Side-chain replacements in a minibinder against Caulobacter GFA

The starting design is a helical minibinder of 82 residues that lays its second helix across the target, with the first and fourth helices adding contacts alongside. The target is the glutathione-dependent formaldehyde-activating protein (GFA) from Caulobacter, or possibly one domain of it. All structures here are computed, and all changes in binding come from a model's assessment of those interfaces, with nothing measured.

Target sequence: MPKALKPPAEEAEGACACGAVRLAIGVPARWAFHDHSAASRRAQGCAYVTYVASYRSRFRWLEGEGLVTRHEHEGTTRGFCARCGTPLFMARQRSPTMINLPRALFETRTGREPRYHTSLDQAADWAYGGGKLVPLKGYPGVMWERPKARPKRKPIDDFL

Starting binder sequence: GSVEDELVELLIAKGLSIDDANDFLYTVHEELLEMGVTTKKEFKKAQKELKKKYEKKYKKLGVKIDLDDDVWNLVKKIYFAN

Modelled complex:
Amino acid sequence: MPKALKPPAEEAEGACACGAVRLAIGVPARWAFHDHSAASRRAQGCAYVTYVASYRSRFRWLEGEGLVTRHEHEGTTRGFCARCGTPLFMARQRSPTMINLPRALFETRTGREPRYHTSLDQAADWAYGGGKLVPLKGYPGVMWERPKARPKRKPIDDFL
Amino acid sequence: GSVEDELVELLIAKGLSIDDANDFLYTVHEELLEMGVTTKKEFKKAQKELKKKYEKKYKKLGVKIDLDDDVWNLVKKIYFAN
């Protein structure tokens, strides 16, 4: 007998900055991308947002769902923590099976390296482009420290 | 990649957005289950109906797409996987 799409054997857990809202998605996520749209940049307060996309059927709230405030604009619903303001998800009405979550909510692997740009024609002209910058130590940046040689890194689905 | 990734990549190459391709993968599988498809003969009959349904859906969204046998062979492979 044919079966529903195979559920994932692994989950990734994410949380808002204050920890009051926790959520989970199946690993691997369906895809991942950098969104440069003006809407996402403004909603997230960023030069672009890295989303991991999951089927909604593989997404669940673990804790604090009642603290999620939702805002709908032009067919897109965005949720954020009412306590700390952390953006938690973006979902489009046109894509009823998918939900997008900021990659930054997850400290563990999600199984999808972001391989796509969306709305790149809307990219911020002030976004960091990989050029040489002064690396200050910590915040508020009181000490400059020359970067050490990095050890070899495996390809992973995280950015630092 | 997986057979699911191959299907999504094929659909993107045919003109669907990646969101629409992932939606298709999920919904076509669920519809086949709801139709009670359990044999390859039943799949071929269902495929004929679903091809028309989805091509009409995407045409209304402004995408002219041919959901050809390459698409349905991948859908079938996913649907009958162990």
């Amino acid at each position: 007998m044919p079966k529903a799409l195979k559920p994932p054997a692994e989950e990734a857990e994410g949380a808002c900055a204050c920890g009051a809202v926790r959520l989970a998605i199946g690993v691997p996520a369906r895809w991942a991308f950098h969104d440069h749209s003006a809407a996402s940049r403004r909603a997230q307060g960023c030069a672009y947002v890295t989303y991991v996309a999951s089927y909604r059927s593989r997404f669940r709230w673990l804790e604090g769902e009642g603290l999620v405030t939702r805002h709908e604009h032009e067919g897109t619903t965005r949720g954020f923590c009412a306590r700390c303001g952390t953006p938690l998800f973006m979902a489009r009405q046109r894509s009823p099976t998918m939900i997008n979550l900021p990659r930054a909510l997850f400290e563990t692997r999600t199984g999808r390296e972001p391989r796509y740009h969306t709305s790149l024609d809307q990219a911020a002209d002030w976004a960091y482009g990989g050029g040489k910058l002064v690396p200050l130590k910590g915040y508020p940046g009181v000490m400059w420290e020359r970067p050490k040689a990095r050890p070899k890194r495996k390809p992973i689905d995280d950015f630092l | 990649g997986s057979v699911e990734d191959e299907l999504v990549e094929l659909l993107i190459a045919k003109g669907l957005s990646i969101d629409d391709a992932n939606d298709f993968l999920y919904t076509v599988h669920e519809e086949l289950l709801e139709m009670g498809v359990t044999t390859k003969k039943e799949f071929k009959k269902a495929q004929k109906e679903l091809k028309k349904k989805y091509e009409k859906k995407y045409k209304k969204l402004g995408v002219k797409i041919d959901l050809d046998d390459d698409v349905w062979n991948l859908v079938k492979k996913i649907y009958f996987a162990n």

Early in helix 2, binder I18 rests against target W31 and Y116, while binder D19 and D20 form salt bridges with target R92 and R94. The middle of the helix mixes hydrogen bonds with packing. Farther along, binder H29 and L33 meet the target's N-terminal segment, as do Y79 and F80 of helix 4. Helix 1 reaches two target arginines through D5. Each step alters the current lead, the best design so far, and is compared with it. Replacements always refer to the binder.

The first step, N22Q/Y26A, is predicted to be damaging. In helix 2, N22 hydrogen-bonds to target R30 and lies against target M98, while Y26 contacts target Y55, S57 and T97. Glutamine moves the amide outward by one carbon, and alanine removes the ring. The variant cannot be placed reliably, and this pair alone cannot show which replacement is responsible.

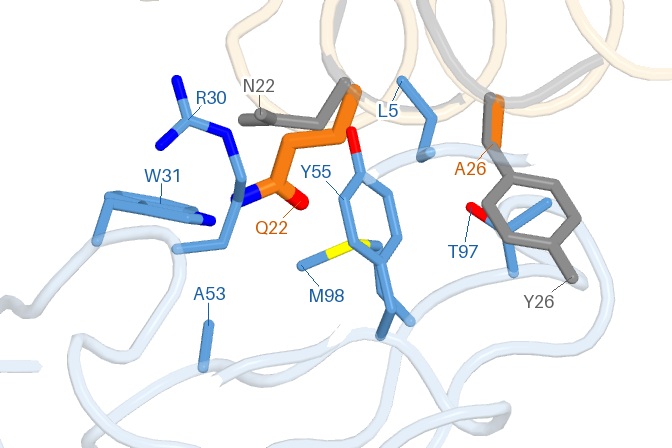
N22Q/Y26A overlaid on the earlier pose near target R30, Y55, T97 and M98, with old side chains gray, new ones orange and target residues blue. These views use one predicted model apiece and draw its polar contacts as dashes; the discussion ignores those that don't recur across predictions.

The calculation disfavors D23E. This helix 2 aspartate hydrogen-bonds to target S95 and T97, including the backbone of T97. Glutamate keeps the charge, yet its binding geometry is uncertain. Hydrogen bonds are sensitive to distance and angle, so the extra methylene probably carries the carboxylate past its partners.

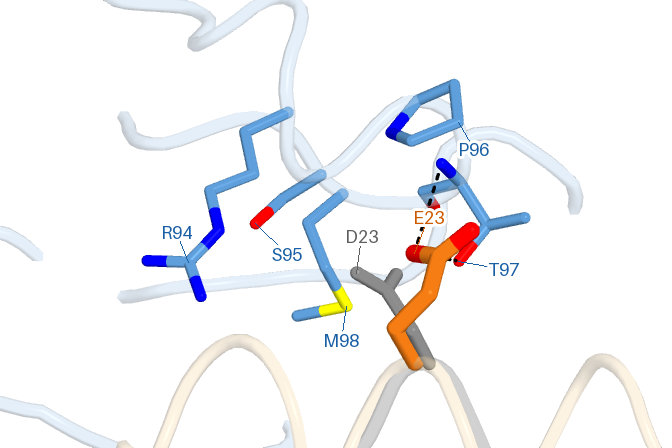
D23E beside the target loop from R94 to M98.

D5S, in helix 1, is predicted to be severely damaging. The aspartate bridges target R30 and R112, and with serine no dependable arrangement emerges. A short, neutral hydroxyl is presumably a poor substitute for a negative charge shared between two arginines.

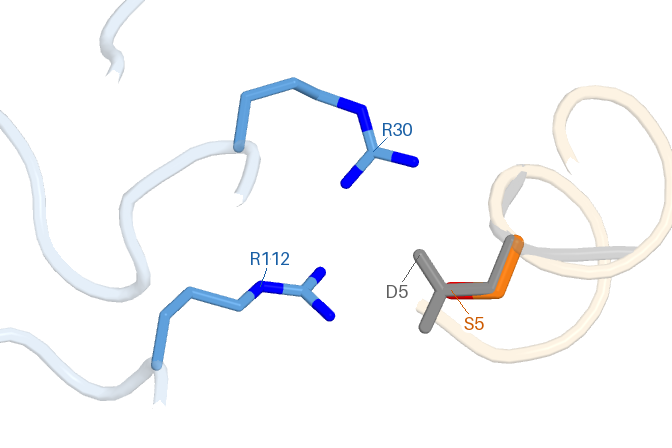
D5S superimposed on the earlier pose, with target R30 and R112.

D19S/N22M is strongly disfavored by the calculation. Serine gives up the charge that pairs D19 with target R92, and methionine gives up the amide that bonds N22 to target R30. Either loss in helix 2 could matter, and the model offers no trustworthy complex from which to judge.

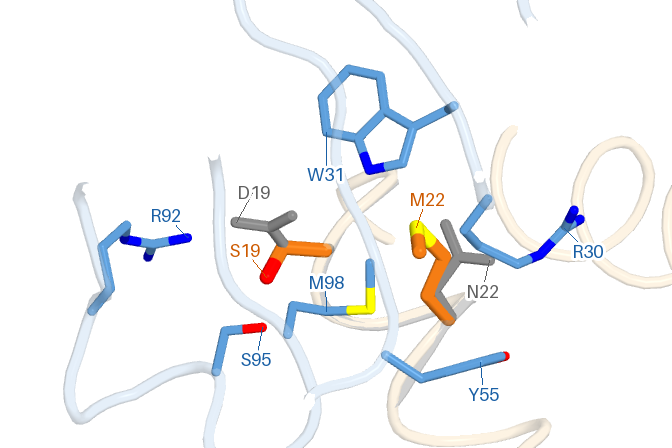
D19S/N22M laid over the earlier pose, near target R30, R92, S95 and M98.

N22A is predicted to be damaging. Alanine suits a helix well, but it cannot make the side-chain hydrogen bond to target R30 and offers less surface to target M98. The variant's placement is doubtful. As a single replacement, it suggests that the asparagine side chain itself contributes.

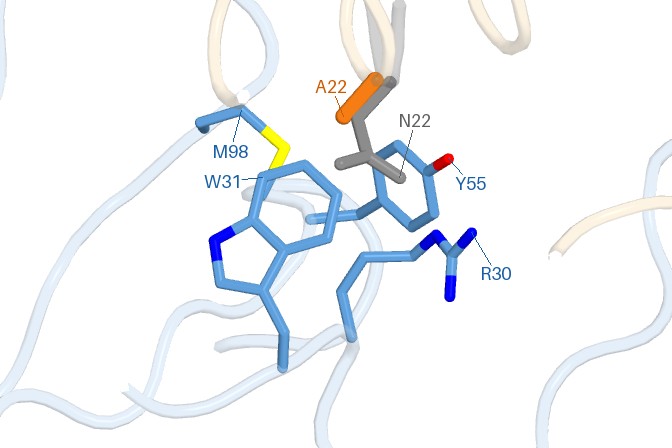
N22A with target R30, W31, Y55 and M98.

The calculation disfavors Y26S. The tyrosine lies against target Y55 and T97 and hydrogen-bonds to target S57. Serine retains a hydroxyl, but close to the helix backbone, and the complex becomes uncertain. The ring probably supplies both packing surface and the reach that the hydrogen bond needs.

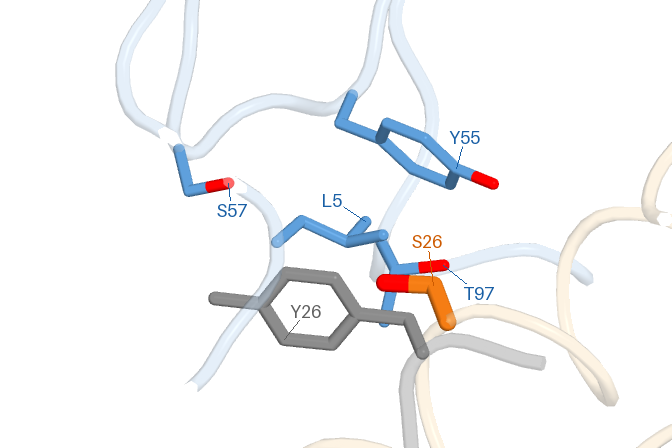
Y26S among target L5, Y55, S57 and T97.

F80K, in helix 4, is predicted to be damaging. Phenylalanine rests on target P2, a familiar pairing of an aromatic face with a proline ring. A flexible, charged lysine would plausibly cover the proline less well, although the variant has no reliable placement to confirm this. The starting design is still the current lead.

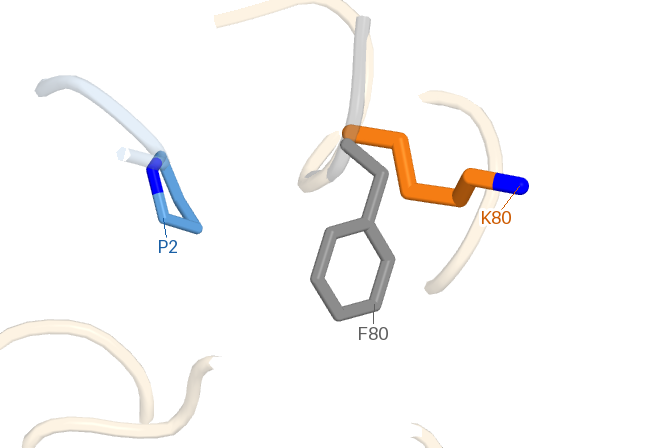
F80K overlaid on the earlier pose next to target P2.

The calculation favors K57R. The lysine, in helix 3, has no consistent contact with the target, and arginine only grazes target R94 and P96. More changes elsewhere: binder D5, V8 and E9 settle against target W31, while binder D19 loses its packing with target S95 and binder N22 its backbone hydrogen bond to target Y55. The benefit may come from this reseating of helix 1, though the arginine's faint contacts do not explain it. K57R is carried into the current lead.

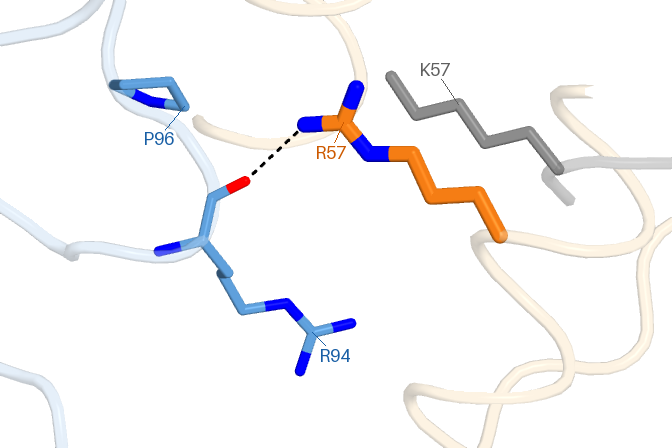
K57R near target R94 and P96.

N22R is predicted to be highly damaging. In the current lead, the asparagine still bonds to target R30 and touches target M98. Arginine brings a long, positive side chain next to a target arginine, and no convincing complex results. Crowding and charge repulsion are both likely. Together with N22A, this points to a site that suits a compact polar group.

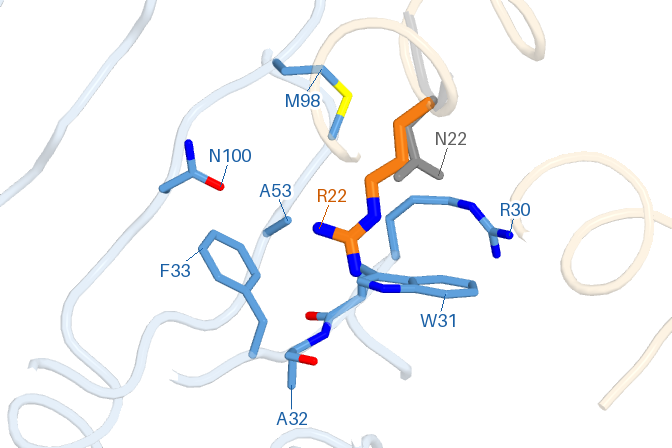
N22R superimposed on the earlier pose, amid target R30, W31, F33, M98 and N100.

N82Y, at the binder's C-terminus, is disfavored by the calculation. Asparagine only brushes target K3 and A4, whereas tyrosine lies against target K3 and L5, and binder N22 regains its backbone bond to target Y55. These contacts do not account for the outcome, a reminder that added contact need not improve a design.

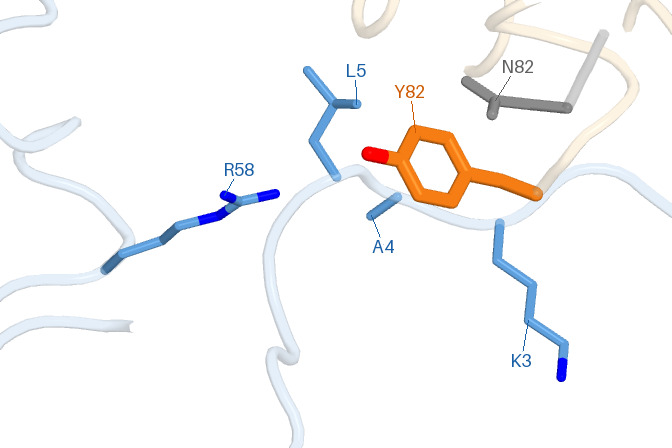
N82Y alongside target K3, A4, L5 and R58.

V63T is predicted to be advantageous. This loop valine makes only marginal contact with target R94. Threonine has nearly the same shape, with a hydroxyl in place of one methyl, and it hydrogen-bonds to that arginine. The backbone of binder L61 gains a bond to it too. Giving a charged neighbor polar partners without adding bulk probably explains the gain, and V63T joins K57R in the current lead.

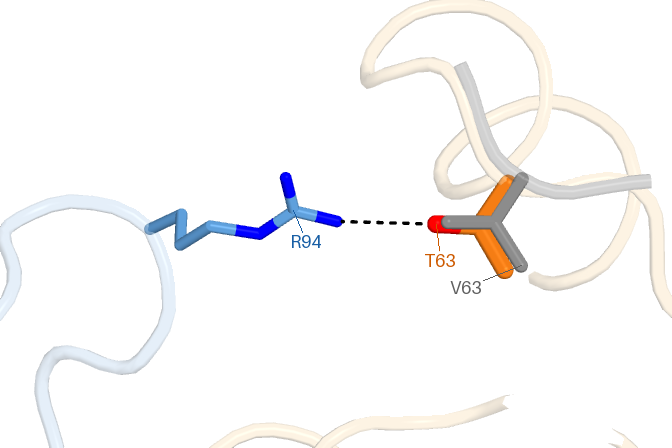
V63T next to target R94.

The calculation strongly disfavors T27V. Both side chains at this helix 2 position scarcely reach target T97. Elsewhere, however, binder D5, V8 and E9 all lose their packing against target W31, while contacts return between binder I18, D19 and N22 and target Y116, S95 and Y55, respectively. This largely reverses the shift seen with K57R and suggests that the seating of helix 1 matters. Why losing this hydroxyl moves it is unclear.

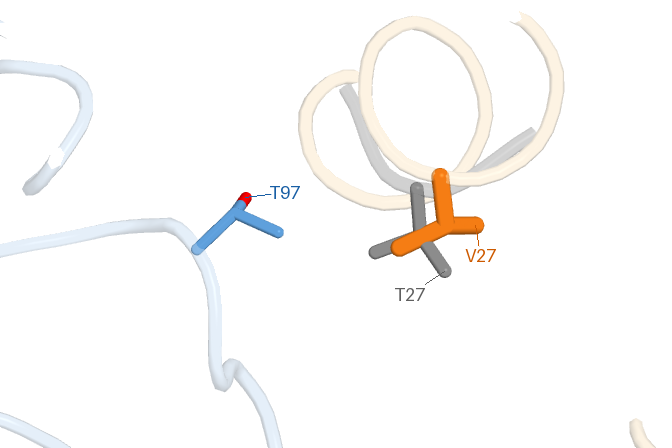
T27V beside target T97.

D5I is predicted to be severely damaging. The aspartate now lies against target W31 as well as bridging target R30 and R112. Isoleucine could in principle pack against tryptophan, but it cannot pair with either arginine, and its complex is poorly defined. Since a small polar residue and a hydrophobic one both fare badly here, the missing charge is the likeliest common cause.

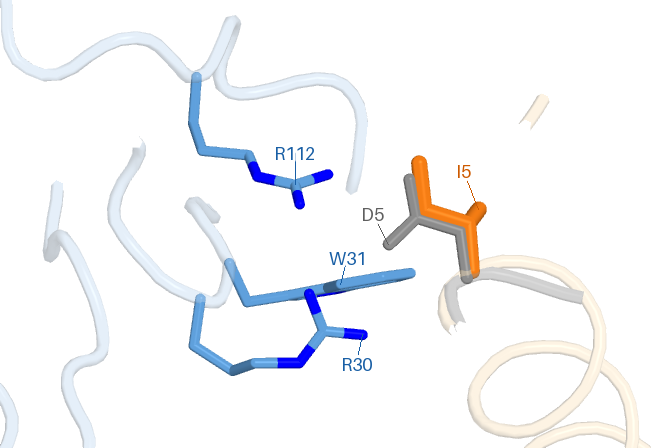
D5I laid over the earlier pose, with target R30, W31 and R112.

E4W, in helix 1, is heavily disfavored by the calculation. The glutamate only skims target L5 and R30, yet with tryptophan the model cannot settle on a binding geometry. The light contacts say little about why. A bulky indole may not fit, or negative charge near target R30 may help even without a salt bridge.

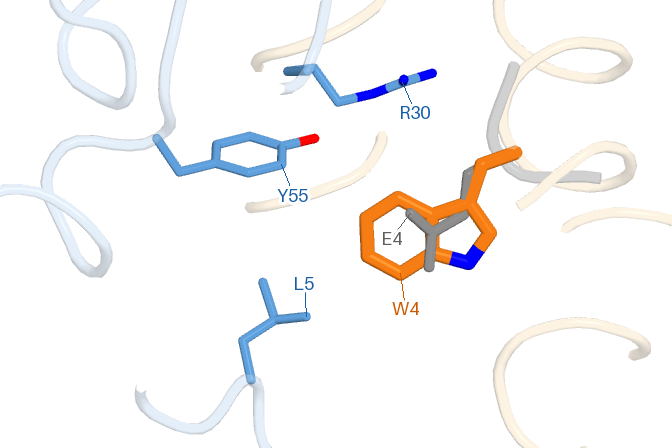
E4W near target L5, R30 and Y55.

D20N/Y79E is predicted to be very damaging. D20, in helix 2, makes a salt bridge with target R94 and hydrogen bonds with target S95, while Y79, in helix 4, rests on target P2. Asparagine keeps the shape of aspartate without its charge, and glutamate puts a charge where an aromatic ring met proline. The variant has no credible placement, and the two effects cannot be separated.

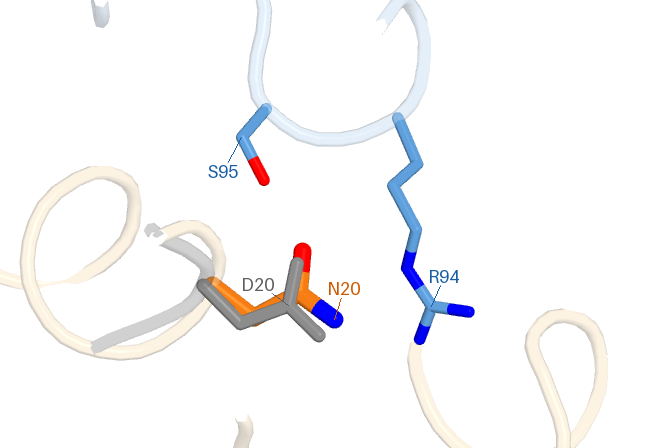
D20N overlaid on the earlier pose, by target R94 and S95.

The calculation favors V8T/S17E. In helix 1, threonine keeps the valine's contact with target W31 and adds a hydrogen bond to target R30. In the loop before helix 2, glutamate replaces a serine with no lasting contact and forms a salt bridge with target R92. Binder D19 gives up its own bridge to that arginine and now lies against target M98, while binder Y26 loses its packing with target S57. Both new side chains suit an arginine-rich surface, but neither can be credited alone. The current lead takes on both.

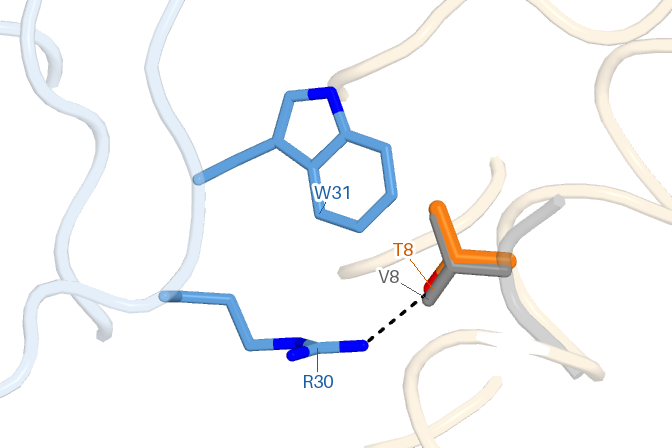
V8T with target R30 and W31.

E17D/N22L is predicted to be highly damaging. The shorter aspartate still bridges target R92. Leucine packs against target R30, W31 and M98 but cannot make the asparagine's hydrogen bond to R30. Along helix 2, binder D19 loses contact with target M98, binder L25 with target L5, and binder Y26 its hydrogen bond to target S57. The surviving salt bridge makes leucine the likelier cause, though this step does not isolate it.

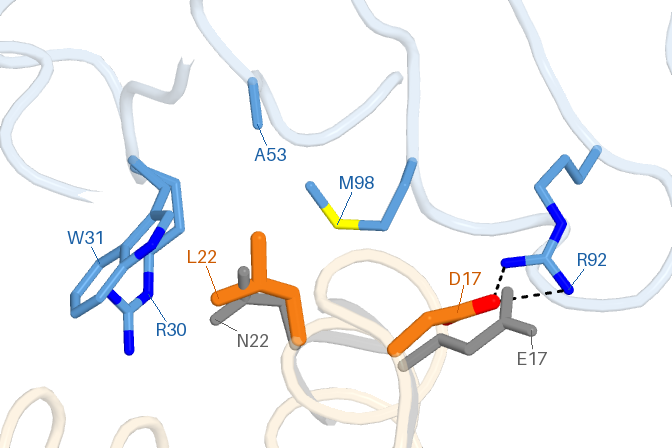
E17D/N22L among target R30, W31, R92 and M98.

D19W/N22L is strongly disfavored by the calculation. Tryptophan trades the aspartate's contact with target M98 and hydrogen bond to target N100 for packing against target R92 and a backbone bond to target S95. Leucine again packs without bonding to target R30. Binder E4 and E17 gain salt bridges with target R112 and R94, and binder E9 moves from target W31 to Y116, but binder D5 and E4 lose their salt bridge and backbone bond, respectively, to target R30. The weakened network around R30 may outweigh the gains, although the tryptophan's share is unknown.

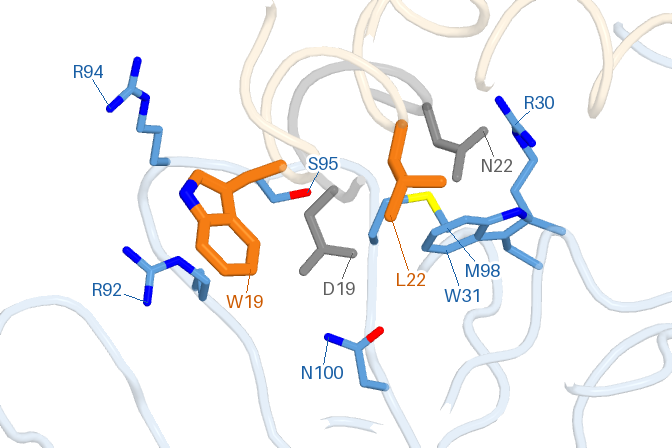
D19W/N22L with target R30, W31, R92, S95, M98 and N100.

The best design overall carries V8T/S17E/K57R/V63T. The calculation favors it over the starting design by a wide margin and predicts its interface with confidence.

Final binder sequence: GSVEDELTELLIAKGLEIDDANDFLYTVHEELLEMGVTTKKEFKKAQKELKKKYEKRYKKLGTKIDLDDDVWNLVKKIYFAN

All four replacements lie outside helix 2. In this complex, binder R57 hydrogen-bonds to the backbone of target R94 and binder L61 lies against the same residue, while the earlier bond from binder T63 is no longer among the main contacts.

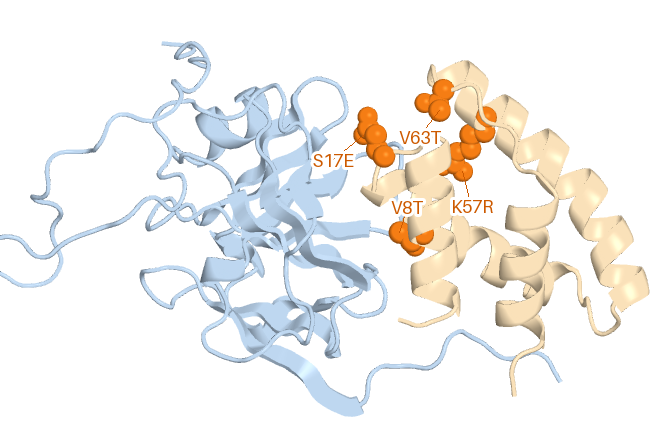
The whole final complex, with the target pale blue, the binder pale orange and side chains that differ from the start as orange spheres.

The predictions favor a binder that meets this target's arginines with well-placed acidic and polar groups. The clearest preferences are an acid at binder position 5 for target R30 and R112, a compact amide at 22 for target R30, and the short aspartate at 23 for target S95 and T97. Binder T8, E17, D19 and D20 extend this polar network, although the evidence for each comes only from paired replacements. Arginine at 57 and threonine at 63 are favored near target R94, and threonine at 27 is preferred to valine despite minimal contact.

The calculation also favors aromatic rings at binder position 26, against target Y55 and T97, and at 80, against target P2, along with keeping helix 1 seated on target W31. Binder I18, L25, H29 and L33 provide further packing, though none is varied here. The predictions argue against removing the charge at 5, lengthening the acid at 23, shrinking the ring at 26, putting hydrophobic or positive side chains at 22, and adding bulky aromatics at the edge positions 4 and 82.